The surface covered by this nanobody lay on a plasmid stabilization system protein from unclassified Candidatus Peregrinibacteria. It was a helical face, mixing hydrophobic and basic side chains, together with a neighboring strand. Every structure and outcome here came from computation, and nothing was measured.

Target sequence: MDKIQKFLLKLNTANRITLLEALNDVKALNLEKYDIKQLQGFRSIFRLRKGKIRIIFRKDGDIGTLLDISYRKDAYRK

Starting nanobody: QVQLQESGGGLVQAGGSLRLSCAASGSSISNYVAGWYRQAPGKQREFVAISIPDLIEYAGSVKGRFTISRDNAKNTVYLQMNSLEPEDTAVYYCNVFNWRNDYWGQGTQVTVSA

Backbone model:
Amino acid sequence: MDKIQKFLLKLNTANRITLLEALNDVKALNLEKYDIKQLQGFRSIFRLRKGKIRIIFRKDGDIGTLLDISYRKDAYRK
Amino acid sequence: QVQLQESGGGLVQAGGSLRLSCAASGSSISNYVAGWYRQAPGKQREFVAISIPDLIEYAGSVKGRFTISRDNAKNTVYLQMNSLEPEDTAVYYCNVFNWRNDYWGQGTQVTVSA
């Protein structure tokens, strides 16, 4: 099972929708509403945080490329 | 590796229904997150629905009106859109993605007149 599918199955509805919207926004580099931090030592790699969800991505010109997704366990389905 | 072709868009009156289809070729999409997104004039592309085994999720604005389904034997994803309103007017895009890959169709126009 793909890593993204595993996340979607484990998250509750609210966090699932948050992840899907954040993934779309990362790919389009629409980042203004998120807590973004550049990773130390990397010019083009960033961490997005929204609620319980964290996404690591690389800026590739006008698009964002996923590198990692993580979350807190309290984001599980209720 | 995966090519997506949408069909079924068009002009419809408010309250009407449309069924969108997304035929995939090249590889099976059964292991992908399959979904629909839309982009209205002057707005950013937004999530509409996704489907994986044992999970279907909708944007709040379409929940109860739209239904995503799959036919894995035909390698095809569908979006049934009921109770359409002018605010649903947009280009609708089929998407399949996994960790490494992200494939988009060309989009199909849906126009809902008052």
């Amino acid at each position: 099972m793909d890593k993204i599918q595993k996340f979607l199955l484990k998250l509750n509805t609210a966090n699932r929708i948050t992840l899907l919207e954040a993934l779309n926004d990362v790919k389009a580099l629409n980042l203004e509403k998120y807590d973004i931090k550049q990773l130390q030592g990397f010019r083009s790699i960033f961490r997005l945080r929204k609620g319980k969800i964290r996404i690591i991505f690389r800026k590739d010109g006008d698009i964002g490329t996923l590198l990692d997704i993580s979350y807190r366990k309290d984001a599980y389905r209720k | 590796q995966v090519q997506l072709q949408e069909s079924g868009g068009g002009l419809v009156q408010a309250g009407g229904s449309l069924r969108l289809s997304c035929a995939a070729s090249g590889s099976s999409i059964s292991n992908y997150v399959a979904g629909w997104y839309r982009q209205a004039p002057g707005k950013q592309r937004e999530f509409v629905a996704i489907s994986i085994p044992d999970l279907i999720e909708y944007a709040g604005s379409v929940k109860g009106r739209f239904t995503i389904s799959r036919d894995n034997a035909k390698n095809t994803v569908y979006l049934q859109m009921n109770s359409l309103e002018p605010e649903d007017t947009a280009v609708y895009y089929c998407n399949v993605f996994n960790w490494r890959n992200d494939y988009w169709g060309q989009g199909t126009q849906v126009t809902v007149s008052a």

Numbering is sequential along each chain and follows no antibody scheme. Initially, the binder's CDR1 and CDR2 loops covered target Q5, L8, L9 and R16, while CDR3 reached target D2 to I4, K27 and the strand at L67 to I69. Each variant was built on the current lead and compared with it.

## Variant 1

D54A+L55T+E57F ranked worse than the starting design and could not be placed reliably on the target. In CDR2, L55 had touched target L8, L9 and R16, and E57 had formed a salt bridge with that arginine. Lost hydrophobic contact or charge pairing may have contributed.

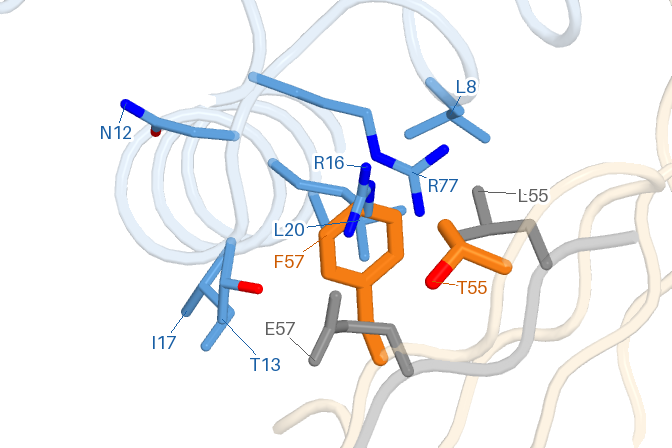
E57F and L55T are overlaid on the earlier pose near target L8, T13 and R16, with old side chains gray, new ones orange and target residues blue. Throughout, dashed lines are the polar contacts of just the one model drawn; the text counts only contacts that most of the models share.

## Variant 2

I52Y+W99I was a large predicted loss, with no dependable binding pose. Binder I52 had rested against target Q5, L8 and L9, while W99 spanned target K3, I4 and the strand. Tyrosine may have crowded the helix, and isoleucine lacked tryptophan's broad ring.

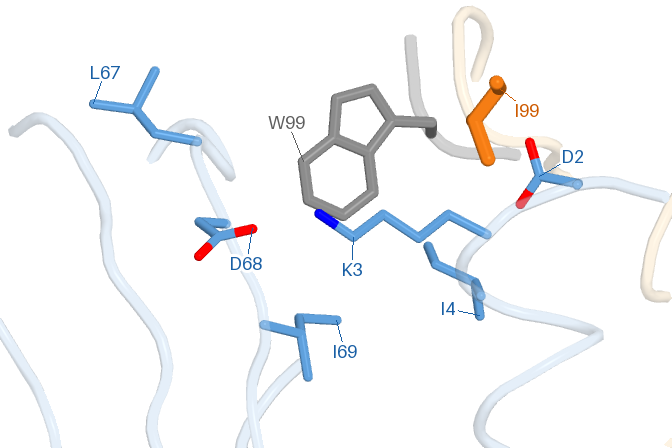
W99I is superimposed on the earlier pose beside target K3, I4 and L67 to I69.

## Variant 3

V33I+D54G+D102A ranked better and became the current lead. In CDR1, the larger I33 met target I4 and Q5, whereas valine had met L8. Binder position 54 still only grazed target L9, and A102 kept contact with target K27 without the salt bridge. Elsewhere, binder R45 gained a salt bridge to target D25, and binder N95 and W99 gained hydrogen bonds to target N24 and K27, respectively. No single mutation could be credited.

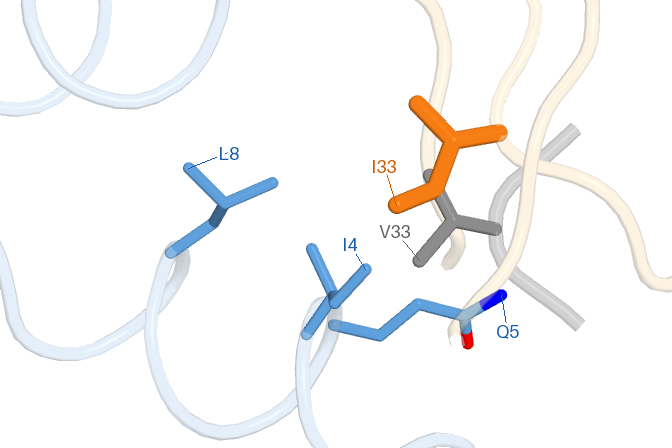
V33I is shown with target I4, Q5 and L8.

## Variant 4

I33M+F97S+W99Y was predicted to be harmful. Although M33 added contact with target L8, S97 gave up phenylalanine's contacts with target I4, L20 and L23, and Y99 no longer reached target L67 to I69. The smaller, more polar CDR3 side chains probably left hydrophobic surface uncovered.

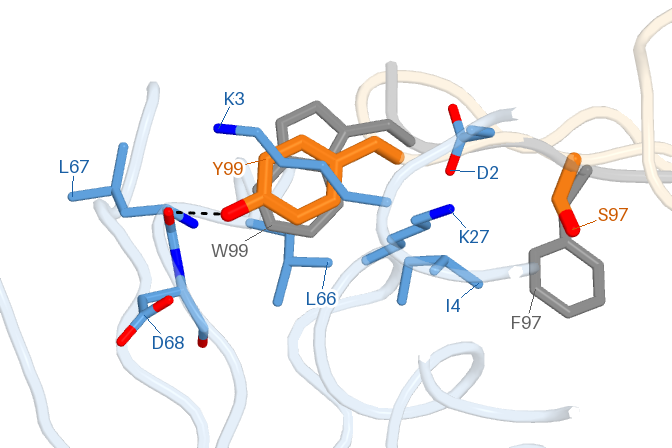
W99Y and F97S appear near target I4, K27 and L66 to D68.

## Variant 5

Y32F+F97W+A102S was computed to be unfavorable. Binder position 32 still brushed target Q5, S102 stayed against target K27, and W97 kept target I4, L20 and L23 while adding K27. These contacts did not explain the decline.

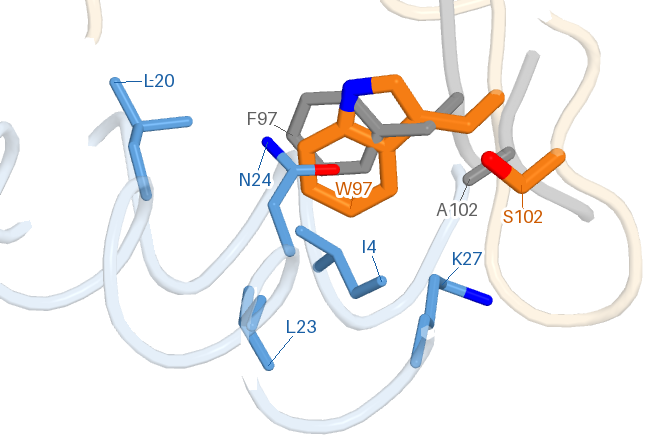
F97W and A102S are drawn with target I4, L20, L23 and K27.

## Variant 6

W99I+R100G was expected to give a weaker binder. G100 gained a backbone hydrogen bond to target L66, but I99 lost tryptophan's contacts with target K3, K27, L66 and I69. The salt bridge from binder R45 also disappeared. Together, these losses apparently outweighed the new bond.

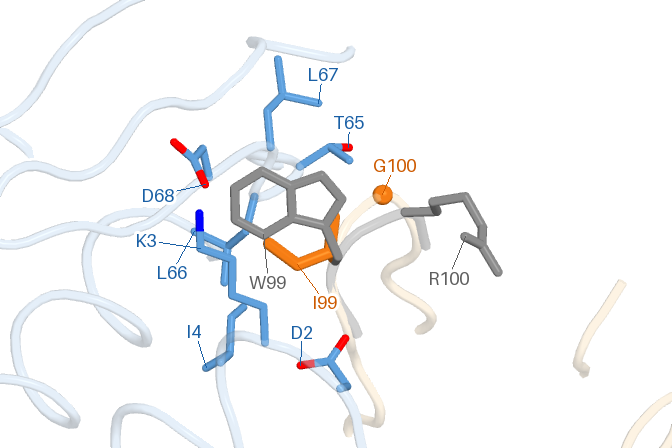
W99I and R100G are shown near target I4 and L66 to D68, with the old binder overlaid on the new pose.

## Variant 7

I33W+P53I ranked far worse, and its placement was uncertain. Binder I33 had lain against target I4 and Q5, and binder P53 against the same glutamine. Tryptophan may have been too bulky there, while removing proline may have reshaped CDR2.

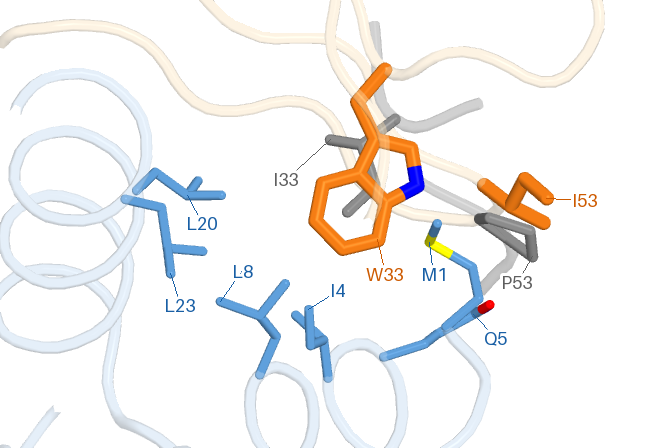
I33W and P53I appear beside target I4, Q5 and L8.

## Variant 8

I33D+N98D was predicted to be very harmful, and no reliable complex emerged. Binder N98 had made a backbone hydrogen bond to target K27. Aspartate at binder position 33 would have put a charge beside hydrophobic target I4, a plausible penalty because burying a charge strips away its water.

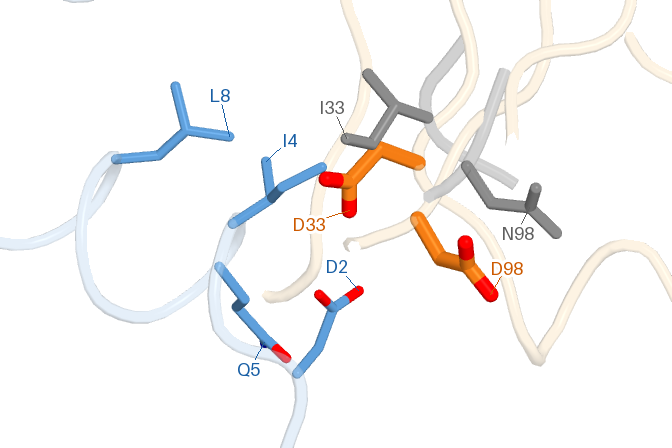
I33D and N98D are drawn with target D2, I4, Q5 and L8.

## Variant 9

N98G+A102D was a predicted loss. D102 restored the salt bridge to target K27, but G98 lost its backbone hydrogen bond to that lysine. Binder R45 and N95 also lost their links to target D25 and N24. Glycine may have loosened CDR3, and regaining the charge pair did not compensate.

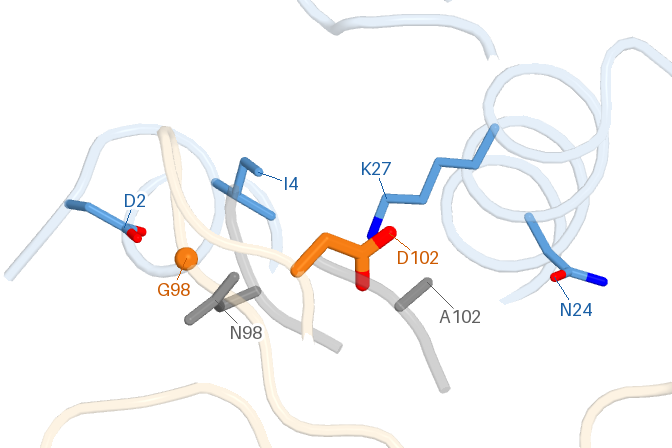
N98G and A102D are shown with target D2, I4, N24 and K27.

## Variant 10

Y32A+L55I+N98D was computed to be highly unfavorable, leaving the binding pose unresolved. Binder Y32 had hardly touched the target, so it may have supported its own loop instead. Isoleucine's different branching could have disturbed the fit against target L9 and R16, and N98D again changed a partner of target K27.

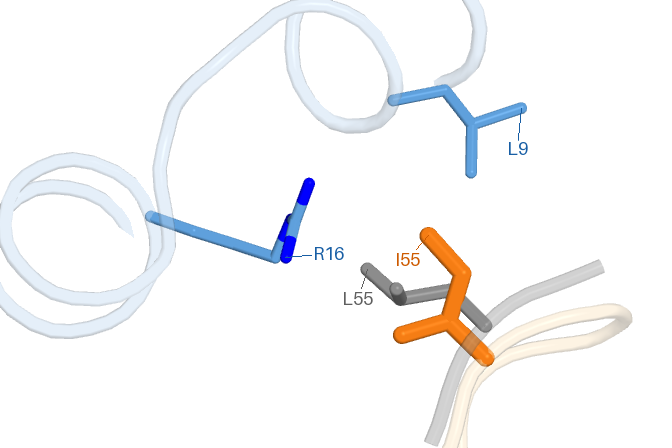
L55I appears with target L9 and R16.

## Variant 11

I33G+I52R was expected to bind much more weakly and yielded no trustworthy pose. Glycine removed the side chain that had met target I4 and Q5. Arginine brought a long, charged group to the site facing target L8 and L9, probably a poor match for leucines.

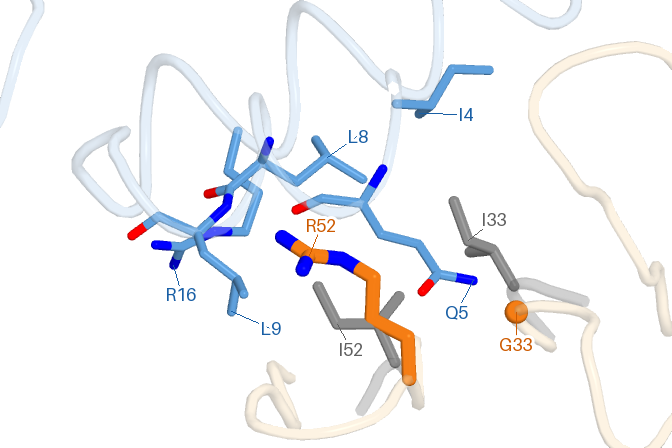
I52R and I33G are overlaid on the earlier pose near target I4, Q5, L8 and L9.

## Variant 12

E57V+N101S was predicted to be harmless, ranking about level with the current lead, which was kept. V57 lost glutamate's hydrogen bond to target T13 and salt bridge to target R16, while binder position 101 remained peripheral. Those polar contacts seemed dispensable, although new contacts from binder F47 and L55 may have compensated.

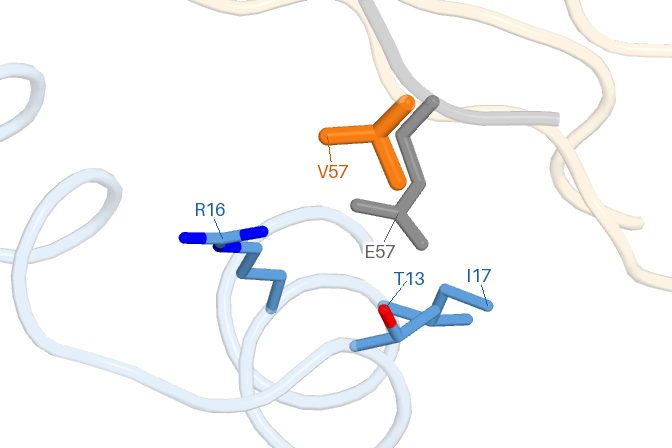
E57V is drawn beside target T13, R16 and I17.

## Variant 13

L55N+N95I+F97N brought a large predicted loss, without a well-defined pose. Polar asparagines replaced side chains that had covered target L9 and the patch of I4, L20 and L23. Conversely, the I95 side chain could not hydrogen-bond to target N24. Any of these mismatches could have mattered.

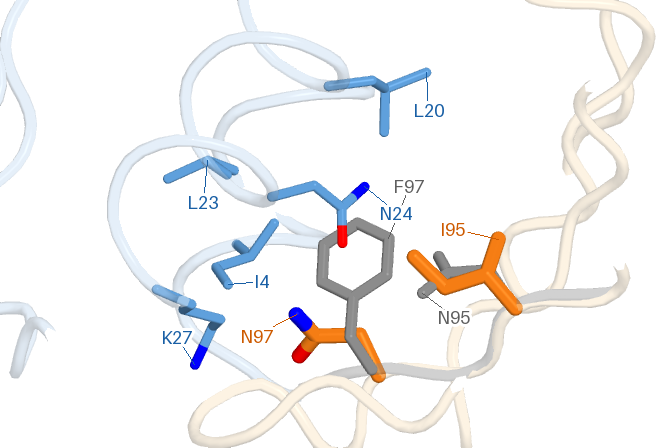
F97N and N95I are superimposed on the earlier pose near target I4, L20, L23 and N24.

## Variant 14

I52V+F97G ranked far worse and could not be positioned with confidence. Valine shortened the side chain facing target L8 and L9, and glycine removed the ring covering target I4, L20 and L23. The combination probably left gaps over both hydrophobic patches.

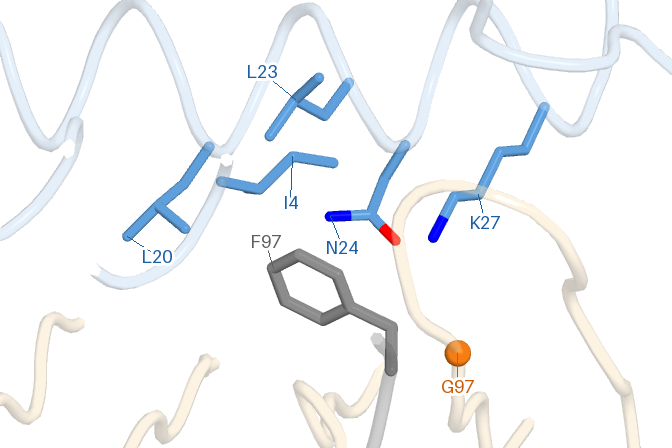
F97G is shown with target I4, L20 and L23.

## Variant 15

S28T+P53G+W99I was computed to be unfavorable. Binder position 28 made no consistent contact before or after, and G53 only skimmed target Q5. I99 lost target L67 to I69, while binder I33 and F97 lost target I4. Reduced hydrophobic coverage was again a likely cause.

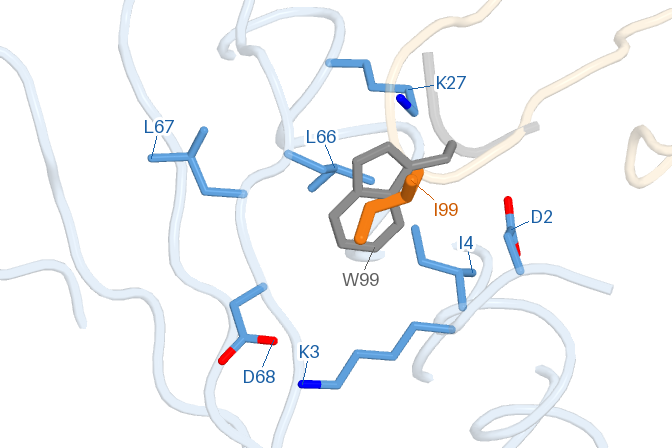
W99I appears near target I4, K27 and L66 to D68.

## Variant 16

I52L+F97L was a large predicted gain and became the current lead. L52 contacted target Q5 instead of L8 and L9. L97 kept target I4 and L23 but exchanged L20 for K27. Binder R100 gained a backbone hydrogen bond to target K27, although binder R45 lost its salt bridge. The leucines may have let the loops settle better while remaining hydrophobic, but neither was tested alone.

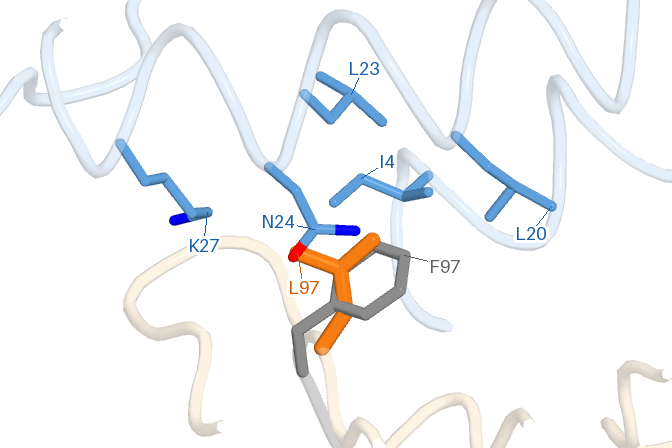
F97L is drawn with target I4, L20, L23 and K27.

## The resulting design

The best design carried V33I+I52L+D54G+F97L+D102A and ranked far better than the start, with a confidently predicted interface.

Final nanobody: QVQLQESGGGLVQAGGSLRLSCAASGSSISNYIAGWYRQAPGKQREFVAISLPGLIEYAGSVKGRFTISRDNAKNTVYLQMNSLEPEDTAVYYCNVLNWRNAYWGQGTQVTVSA

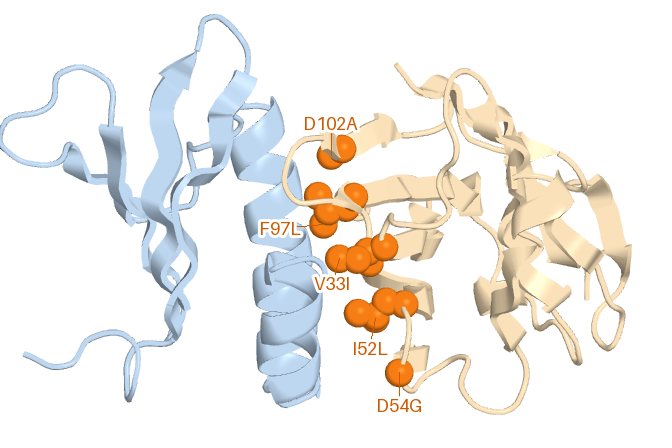
The whole final complex shows the target in pale blue, the binder in pale orange and side chains that differ from the start as orange spheres.

Because mutations always came in groups, the preferences of individual positions remained inferences. The predictions favored medium-sized aliphatic side chains against the helical face: binder I33 on target I4, Q5 and L8, binder L52 beside target Q5, binder L55 on target L9 and R16, and binder L97 on target I4, L23 and K27. They also favored keeping the broad ring of binder W99 across target I4 and the strand, along with hydrogen bonds from CDR3 to target N24 and K27. Binder F47 and I50 covered target L20 but were never varied.

Salt bridges to target R16 and K27 appeared optional. The changes to avoid, according to the predictions, were charges or large rings at binder positions 33 and 52, polar side chains at 55 and 97, glycine at 33 or 97, and smaller replacements for W99.